Student: An exposed phenylalanine sits on a strand of this site, on a DUF3850 domain-containing protein from Enterobacterales. The binder is an antibody Fv.

Target: MITITREPVTHNLKIWPEYFAAVRDGLKRAELRWNDREYQAGDILDLCEWDPDEEAFTGDFISVTVTHVAELGQWMPGYVLLSVAPPAPLQTKE

Starting antibody: VH: QVQLQESGPGLVKPSETLSLTCTVSGGSISSGNYYWGWIRQPPGKGLEWIGSILNSGSTNYNPSLKSRVTISVDTSKNQFSLKMNSMTAADTAVYYCARGGGRYTSSGVVIHRFDLAYWGQGTLVTVSS VL: QSALTQPPSVSGAPGQRVAISCTGSSANSGTISAVHWYQQLPRTAPKLLIYGKDKRASGVPDRFSGSQSGTSASLVITGLQPEDEADYFCQSFDLSINSLVFGTGTKVTVL

Modelled complex:
């Protein structure tokens, strides 16, 4: 169960193509990030694919929900490990 | 095939709150986790993105408007809505609702795009005494 | 804060080639995503024309093409037709302000 202390917010984050593909394929379910955004469980990450060769966002993104935030203060101060799941399936799909 | 239609008052008095609704037909809001957005265009001027919402309720707003804008979804009515407080004459515009582009993968993950693939026809909102 | 500058107007005769530039400012360098293009006929809603810098939306003729290098994008119309007379807008996402941003718009006139 996700505990929400404020209204969920969306964070638009850069992600490299190989990690974008891993999220797309269900292989990558965690994000290690500098906590400049006050991440909380229930927040949404819009993982925006960045092409380093073109030095531009491709325009594709995947939206994932933060399910847990682990603070790493004792060995990575200021960083958090974000556990993520895909957005919940739509309830009225027929 | 998805169609969007804006509805709401065409005239709003200064300082009052605008409420607009976008009704989705030819498809269900619940059938895909797409971005649903609001855009406006003052007469004879360019386009301004107001904000967007996912079915989950997560929102993203234009920073210049964020303090007075709320976007919400009502899946039971197949609608999403815009509420904008403290209207002024500068807010007179045609208001459009839209759906973002995207595609399903075989695993059911939606790959979203930042484009706006489907638009409503627009509704003029005039702010006047 | 429009981050994307377009010429106010361009014109061409039927059958000619026209190009519309869409340029981000130096302040937006490195924060703009792939550019999308919209056609807006008079008194109608915008219609998606090009997405992801160079991909045509469904039903869009191949005389429309897009390109992008860094913060500079271009929409090219070859074989200009009278029905191409419209306003054209580019659009991107600016990650630095978490916003969809539209270009200033270009009126295309067919002579």
């Amino acid at each position: 169960m996700i505990t929400i202390t404020r209204e969920p917010v969306t964070h638009n984050l850069k992600i490299w193509p190989e990690y974008f593909a891993a999220v797309r394929d269900g292989l990558k379910r965690a994000e290690l990030r500098w906590n400049d955004r006050e991440y909380q469980a229930g927040d949404i990450l819009d993982l925006c694919e960045w092409d380093p060769d073109e030095e531009a966002f491709t325009g594709d993104f995947i939206s994932v929900t933060v399910t847990h935030v682990a603070e790493l203060g004792q060995w990575m101060p200021g960083y958090v490990l974000l556990s993520v799941a895909p957005p919940a399936p739509l309830q009225t799909k027929e | 095939q998805v169609q969007l239609q804006e509805s709401g008052p065409g005239l709003v008095k200064p300082s009052e709150t605008l409420s607009l609704t976008c009704t989705v037909s030819g498809g269900s809001i619940s059938s895909g986790n797409y971005y649903w957005g609001w855009i406006r265009q003052p007469p004879g001027k360019g386009l301004e993105w107001i904000g967007s919402i996912l079915n989950s309720g997560s929102t993203n707003y234009n920073p210049s408007l964020k303090s007075r804008v709320t976007i919400s979804v009502d899946t039971s009515k197949n609608q999403f809505s815009l509420k904008m407080n403290s209207m002024t004459a500068a807010d007179t515009a045609v208001y459009y609702c839209a759906r973002g582009g995207g595609r399903y993968t075989s695993s059911g993950v939606v790959i979203h795009r930042f484009d706006l693939a489907y638009w409503g026809q627009g509704t003029l909102v005039t702010v006047s005494s | 804060q429009s981050a994307l500058t377009q010429p106010p107007s361009v014109s061409g005769a039927p059958g000619q080639r026209v190009a519309i530039s869409c340029t981000g400012s130096s302040a937006n360098s490195g924060t703009i995503s792939a550019v999308h293009w919209y056609q807006q006929l008079p008194r109608t809603a915008p219609k998606l024309l090009i997405y992801g810098k160079d991909k045509r939306a469904s039903g869009v003729p191949d005389r429309f093409s897009g390109s992008q290098s860094g913060t500079s994008a271009s929409l090219v119309i070859t074989g200009l037709q009278p029905e191409d007379e419209a306003d054209y807008f580019c659009q991107s996402f600016d990650l630095s302000i978490n916003s969809l941003v539209f270009g200033t718009g270009t009126k295309v006139t067919v002579l």

Tutor: That is Phe61. Target residues go unprefixed; H: and L: mark the heavy and light chains, each numbered sequentially. Every structure and binding effect here is computed, not measured.

Student: How does H:H112I with H:F114Q compare with the start, our reference? H:His112 pairs backbones with Phe61, and H:Phe114 lies against Cys48 and Phe61.

Tutor: It is predicted to fall far short. No reliable pose emerges; removing both rings may uncover Phe61.

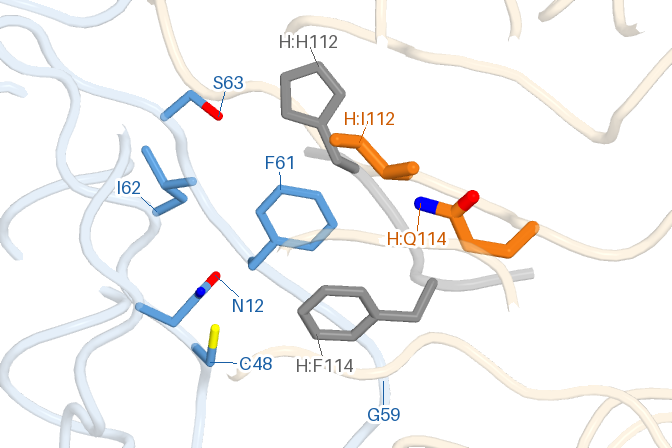
H:H112I and H:F114Q near Cys48 and Phe61, with old side chains gray, new ones orange and target residues blue. Each close-up shows one of several predicted models, with close polar atoms joined by dashes; the text goes by what most predictions agree on, which may be fewer bonds.

Student: Is H:S30Q with H:H112Y likely to gain or lose affinity? H:Ser30 has no steady partner; H:His112 rests on Phe61.

Tutor: Likely neither. H:Gln30 grazes Leu90 and Thr92. H:Tyr112 keeps the backbone bond and adds Ser63, so another ring apparently fits, though H:Tyr35 loses its hydrogen bond to Asp46.

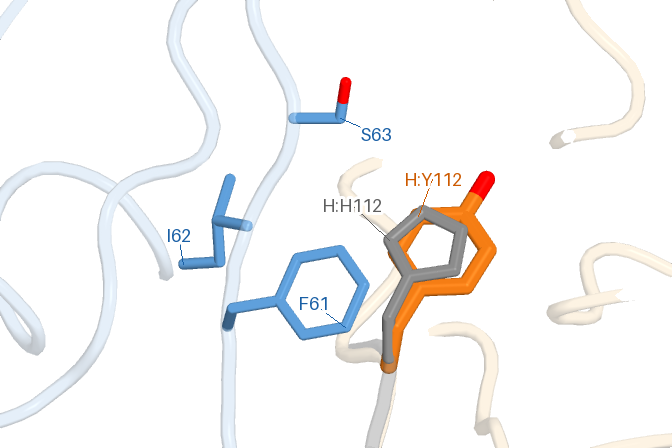
H:H112Y beside Phe61, Ile62 and Ser63.

Student: What is expected from H:G32V with H:S56R? The originals brush Leu90 and Ile44, respectively.

Tutor: No predicted shift to speak of. H:Val32 finds no steady partner and H:Arg56 only skims Leu90, while H:Tyr35 loses its Asp46 bond and Phe61 contact.

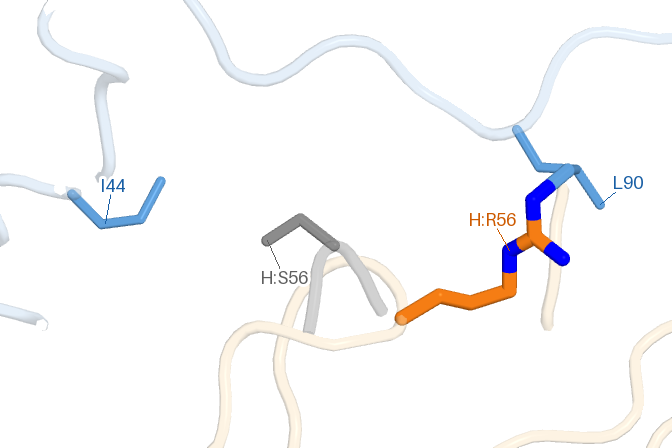
H:S56R near Ile44 and Leu90.

Student: What is the outlook for H:F114R with L:A34V? H:Phe114 covers Cys48 and Phe61; L:Ala34 pairs backbones with Phe57.

Tutor: Binding is predicted to suffer. The pose is uncertain; a charge may suit that nonpolar patch poorly, but valine could contribute.

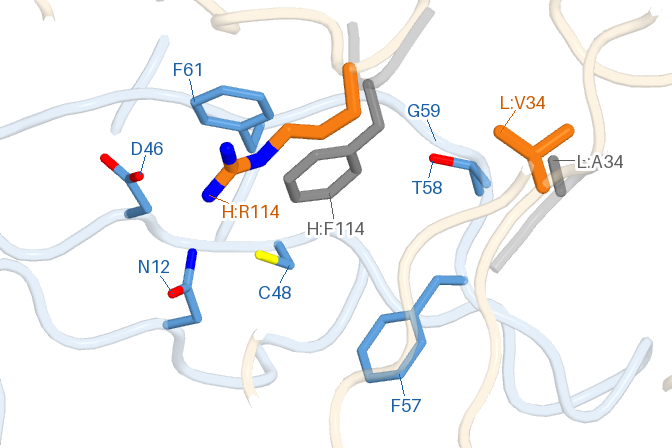
H:F114R and L:A34V, laid onto the reference pose, near Cys48, Phe57 and Phe61.

Student: Does H:T59M with H:R113K reduce affinity? H:Thr59 grazes Thr10; H:Arg113 skims Gly59, Asp60 and Phe61.

Tutor: Yes, predicted affinity drops sharply. No dependable pose remains, and such light contacts don't explain why.

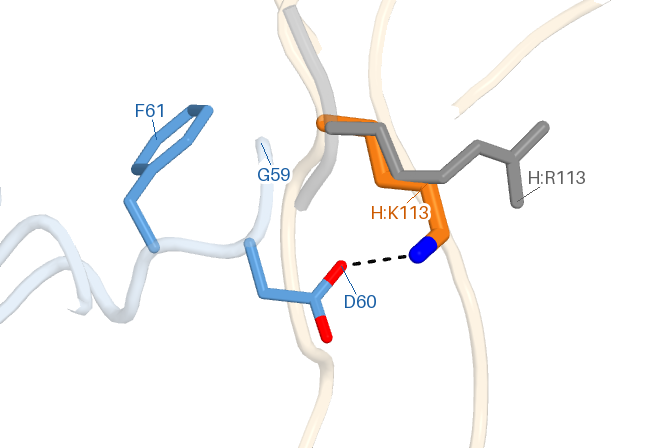
H:R113K beside Gly59, Asp60 and Phe61.

Student: How does H:S107P with L:I32G compare? The serine lightly touches Arg24, the isoleucine Phe57.

Tutor: It is computed to trail the reference badly. Its placement is unresolved; proline's rigidity or glycine's freedom might distort the loops.

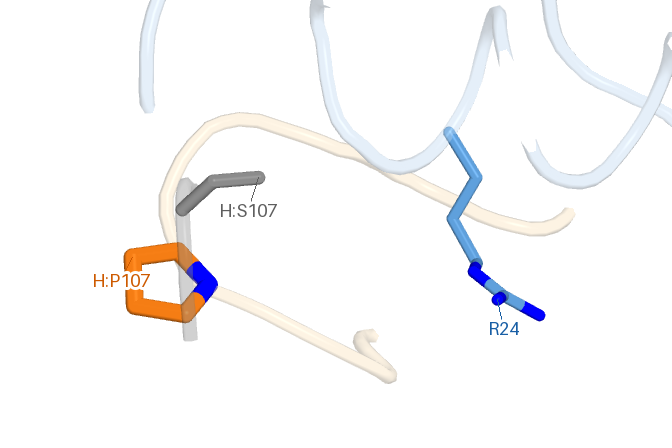
H:S107P near Arg24.

Student: Would H:S56T with L:N98S gain or lose affinity? The old residues just reach Ile44 and Asp46's neighbouring site residue Asn12, respectively.

Tutor: It is predicted to gain, and becomes the reference. H:Thr56 settles against Pro87 and Ala88, L:Ser98 hydrogen-bonds to Asn12, and H:Asn55 meets Pro89. Either the added methyl or the shorter polar side chain could help.

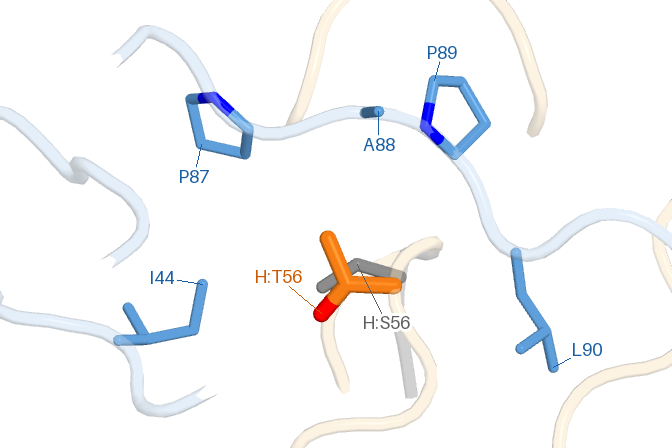
H:S56T near Ile44, Pro87 and Ala88.

Student: What should H:T56L with H:S107P do? H:Thr56 contacts Pro87 and Ala88; H:Ser107 now hydrogen-bonds to Arg24's backbone.

Tutor: A large decrease in affinity is expected. H:Leu56 reaches Ile44 and Pro87, but H:Pro107 loses contact and H:Tyr35 leaves Asp46. Proline cannot donate serine's bond and appears in two poor designs, though never alone.

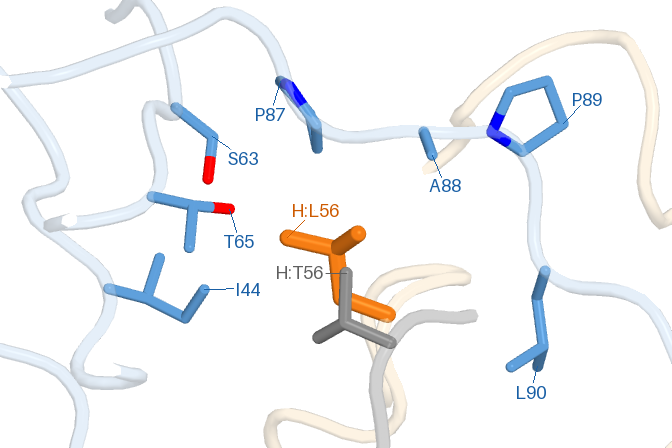
H:T56L near Ile44 and Pro87.

Student: What is the outlook for H:N33T with L:S33T? The asparagine rests on Pro87; the serine grazes Phe57.

Tutor: Predicted binding is comparable to the reference. H:Thr33 keeps Pro87 and L:Thr33 sits more firmly on Phe57, apparently adding little.

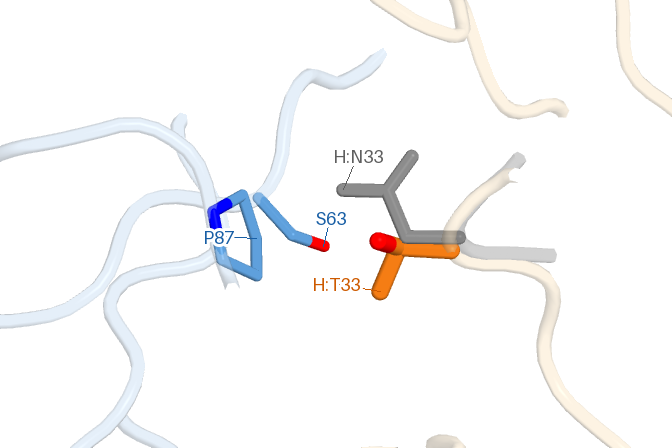
H:N33T near Ser63 and Pro87.

Student: Does H:N55T with H:F114L reduce affinity? H:Asn55 touches Pro89 and pairs backbones with Leu90; H:Phe114 spans Cys48 and Phe61.

Tutor: Yes, modelled affinity falls steeply. H:Thr55 merely brushes Leu90. H:Leu114 keeps Phe61 and gains a backbone bond to Gly59 but loses Cys48, while H:Tyr35 leaves Asp46. Several anchors seem to loosen together.

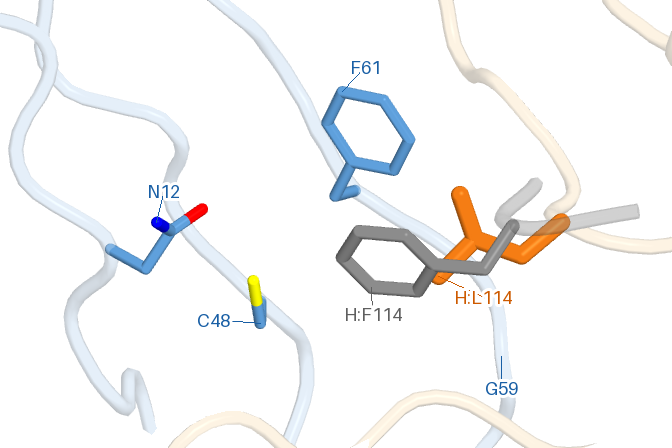
H:F114L near Cys48, Gly59 and Phe61.

Student: How does L:I32F with L:S33I compare? Both originals skim Phe57.

Tutor: It closely matches the reference in prediction. L:Ile33 leans on Phe57 while L:Phe32 still only grazes it, so extra bulk seems merely tolerated.

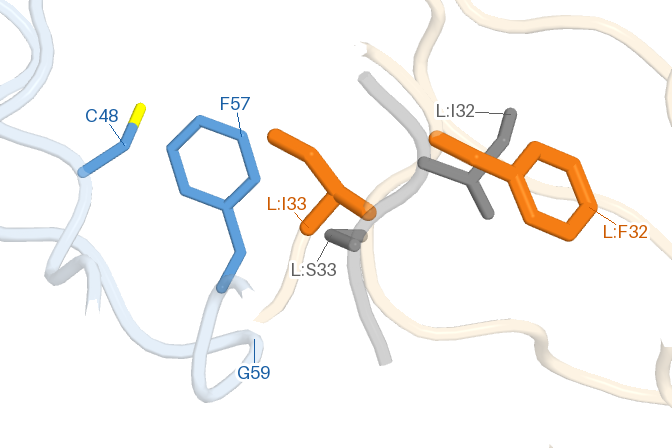
L:I32F and L:S33I beside Phe57.

Student: Would H:Y35W with H:F114M gain or lose? H:Tyr35 bonds to Asp46 and touches Phe61; H:Phe114 covers Cys48 and Phe61.

Tutor: It is predicted to lose heavily. H:Trp35 hydrogen-bonds to Ser63 instead of Asp46, and H:Met114, like leucine, bonds to Gly59's backbone but misses Cys48. Either loss could matter.

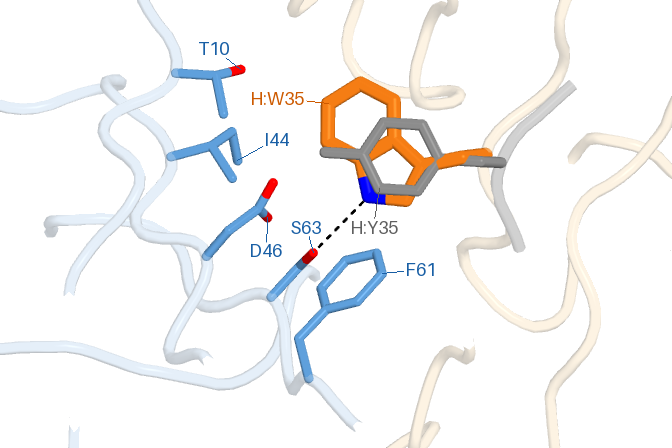
H:Y35W among Asp46, Phe61 and Ser63.

Student: What is expected from H:N60S with L:L95F? H:Asn60 brushes Asn12; L:Leu95 lies against Asn12 and Phe57.

Tutor: An increase in predicted affinity, making this the reference. L:Phe95 keeps both partners and adds Cys48, while H:Ser60 just reaches Thr10. The ring plausibly covers the strands better, though its effect isn't isolated.

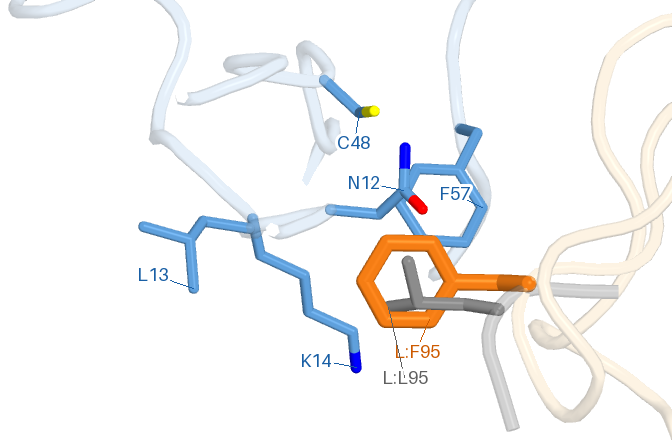
L:L95F near Asn12, Cys48 and Phe57.

Student: How should H:T56D with H:S107T fare? H:Thr56 rests on Pro87; H:Ser107 bonds to Arg24's backbone and touches Asp25.

Tutor: Modelled binding is impaired. H:Asp56 only grazes Ile44, H:Thr107 disengages, and H:Asn55 loses its hold on Pro89 and Leu90. Charge may suit that nonpolar loop poorly, or branching may hinder the Arg24 bond.

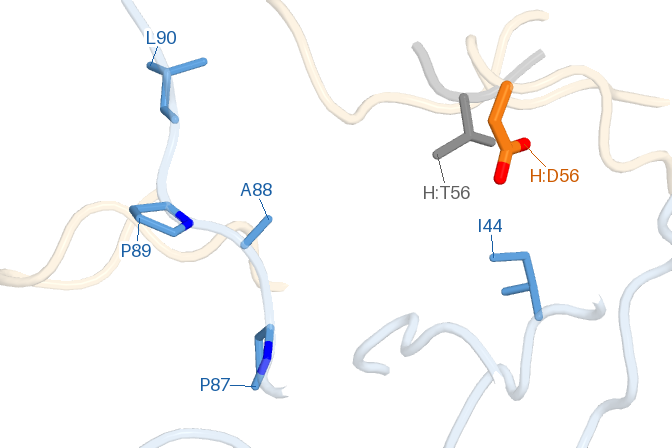
H:T56D near Ile44, Pro87 and Leu90.

Student: Does H:G57D with H:S58T reduce affinity? The glycine skims Leu90, the serine Thr10 and Ile44.

Tutor: Yes, a decrease is predicted. H:Thr58 meets Ile44, but H:Asp57 has no steady partner and H:Asn55 loses Pro89. Replacing glycine may reshape CDR-H2.

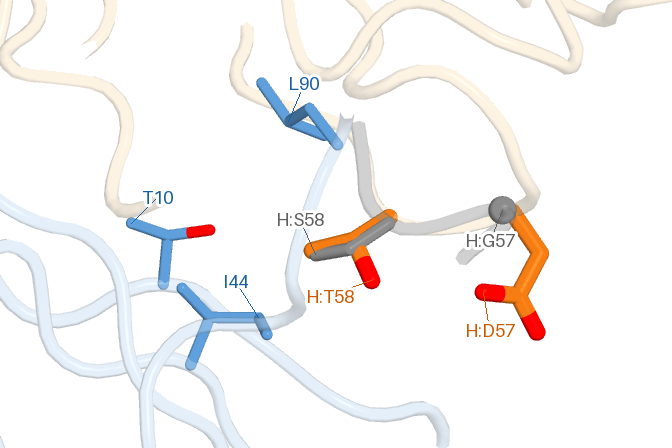
H:G57D and H:S58T near Thr10, Ile44 and Leu90.

Student: How does H:T56D with L:T31K compare? H:Thr56 contacts Pro87; L:Thr31 brushes Phe57.

Tutor: It is predicted to fall far below the reference. No trustworthy pose emerges. Aspartate is again suspect, but lysine may share the blame.

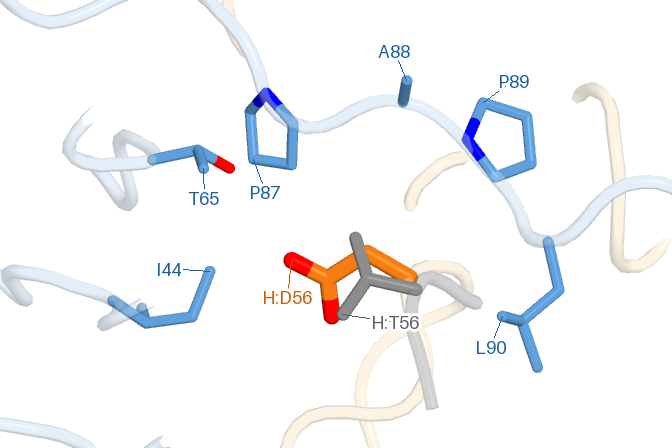
H:T56D, laid onto the reference pose, near Pro87 and Ala88.

Student: Would H:G100Q with H:T105S gain or lose? H:Gly100 has no steady contact; H:Thr105 leans on Arg24.

Tutor: A gain is predicted, so both are kept. H:Gln100 grazes Phe61 and H:Ser105 retains Arg24. H:Leu54 replaces H:Asn33 against Pro87, and L:Phe95 reaches Lys14. The local contacts explain little; the interface may settle differently.

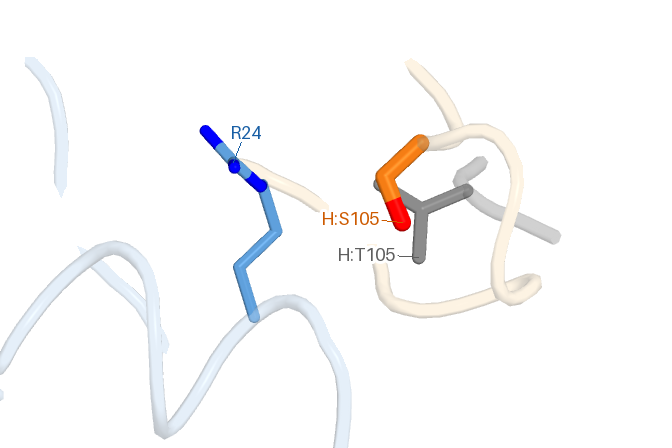
H:T105S beside Arg24.

Student: Which design is best overall?

Tutor: That one, carrying H:S56T, H:N60S, H:G100Q, H:T105S, L:L95F and L:N98S. It is predicted to bind far better than the start, with a confidently modelled interface.

Final antibody: VH: QVQLQESGPGLVKPSETLSLTCTVSGGSISSGNYYWGWIRQPPGKGLEWIGSILNTGSTSYNPSLKSRVTISVDTSKNQFSLKMNSMTAADTAVYYCARQGGRYSSSGVVIHRFDLAYWGQGTLVTVSS VL: QSALTQPPSVSGAPGQRVAISCTGSSANSGTISAVHWYQQLPRTAPKLLIYGKDKRASGVPDRFSGSQSGTSASLVITGLQPEDEADYFCQSFDFSISSLVFGTGTKVTVL

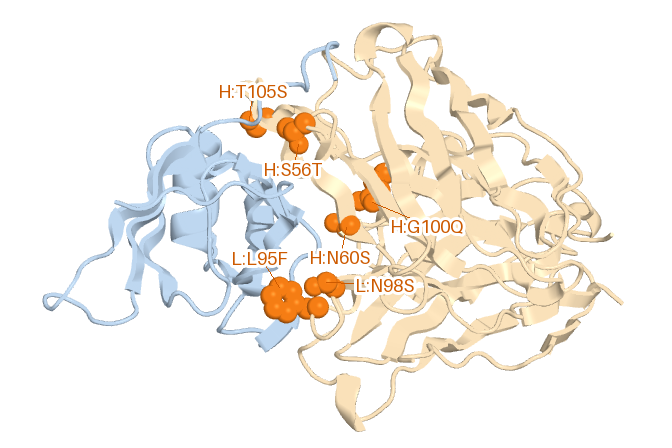
The final complex, with the target pale blue, the binder pale orange and side chains differing from the start as orange spheres.

Student: What does this target want from a binder?

Tutor: Since changes come in pairs, individual preferences are inferences. The predictions favor an aromatic centre: H:Phe114 across Cys48 and Phe61, H:Tyr35 bonding to Asp46, histidine or tyrosine at H:112 pairing backbones with Phe61, and L:Phe95 spanning Asn12, Lys14, Cys48 and Phe57.

Around it, they favor compact, uncharged polar residues: H:Asn55 and H:Thr56 along the Pro87 to Leu90 loop, H:Ser105 and H:Ser107 at Arg24, and L:Ser98 at Asn12. H:Arg103's salt bridge to Asp60 and the nonpolar contacts of H:Val109 and H:Ile111 persist, but are untested.

They disfavor designs that replace H:Phe114 or H:Ser107, or put aspartate at H:56 or H:57. Extra bulk at L:32 and L:33 brings no predicted gain.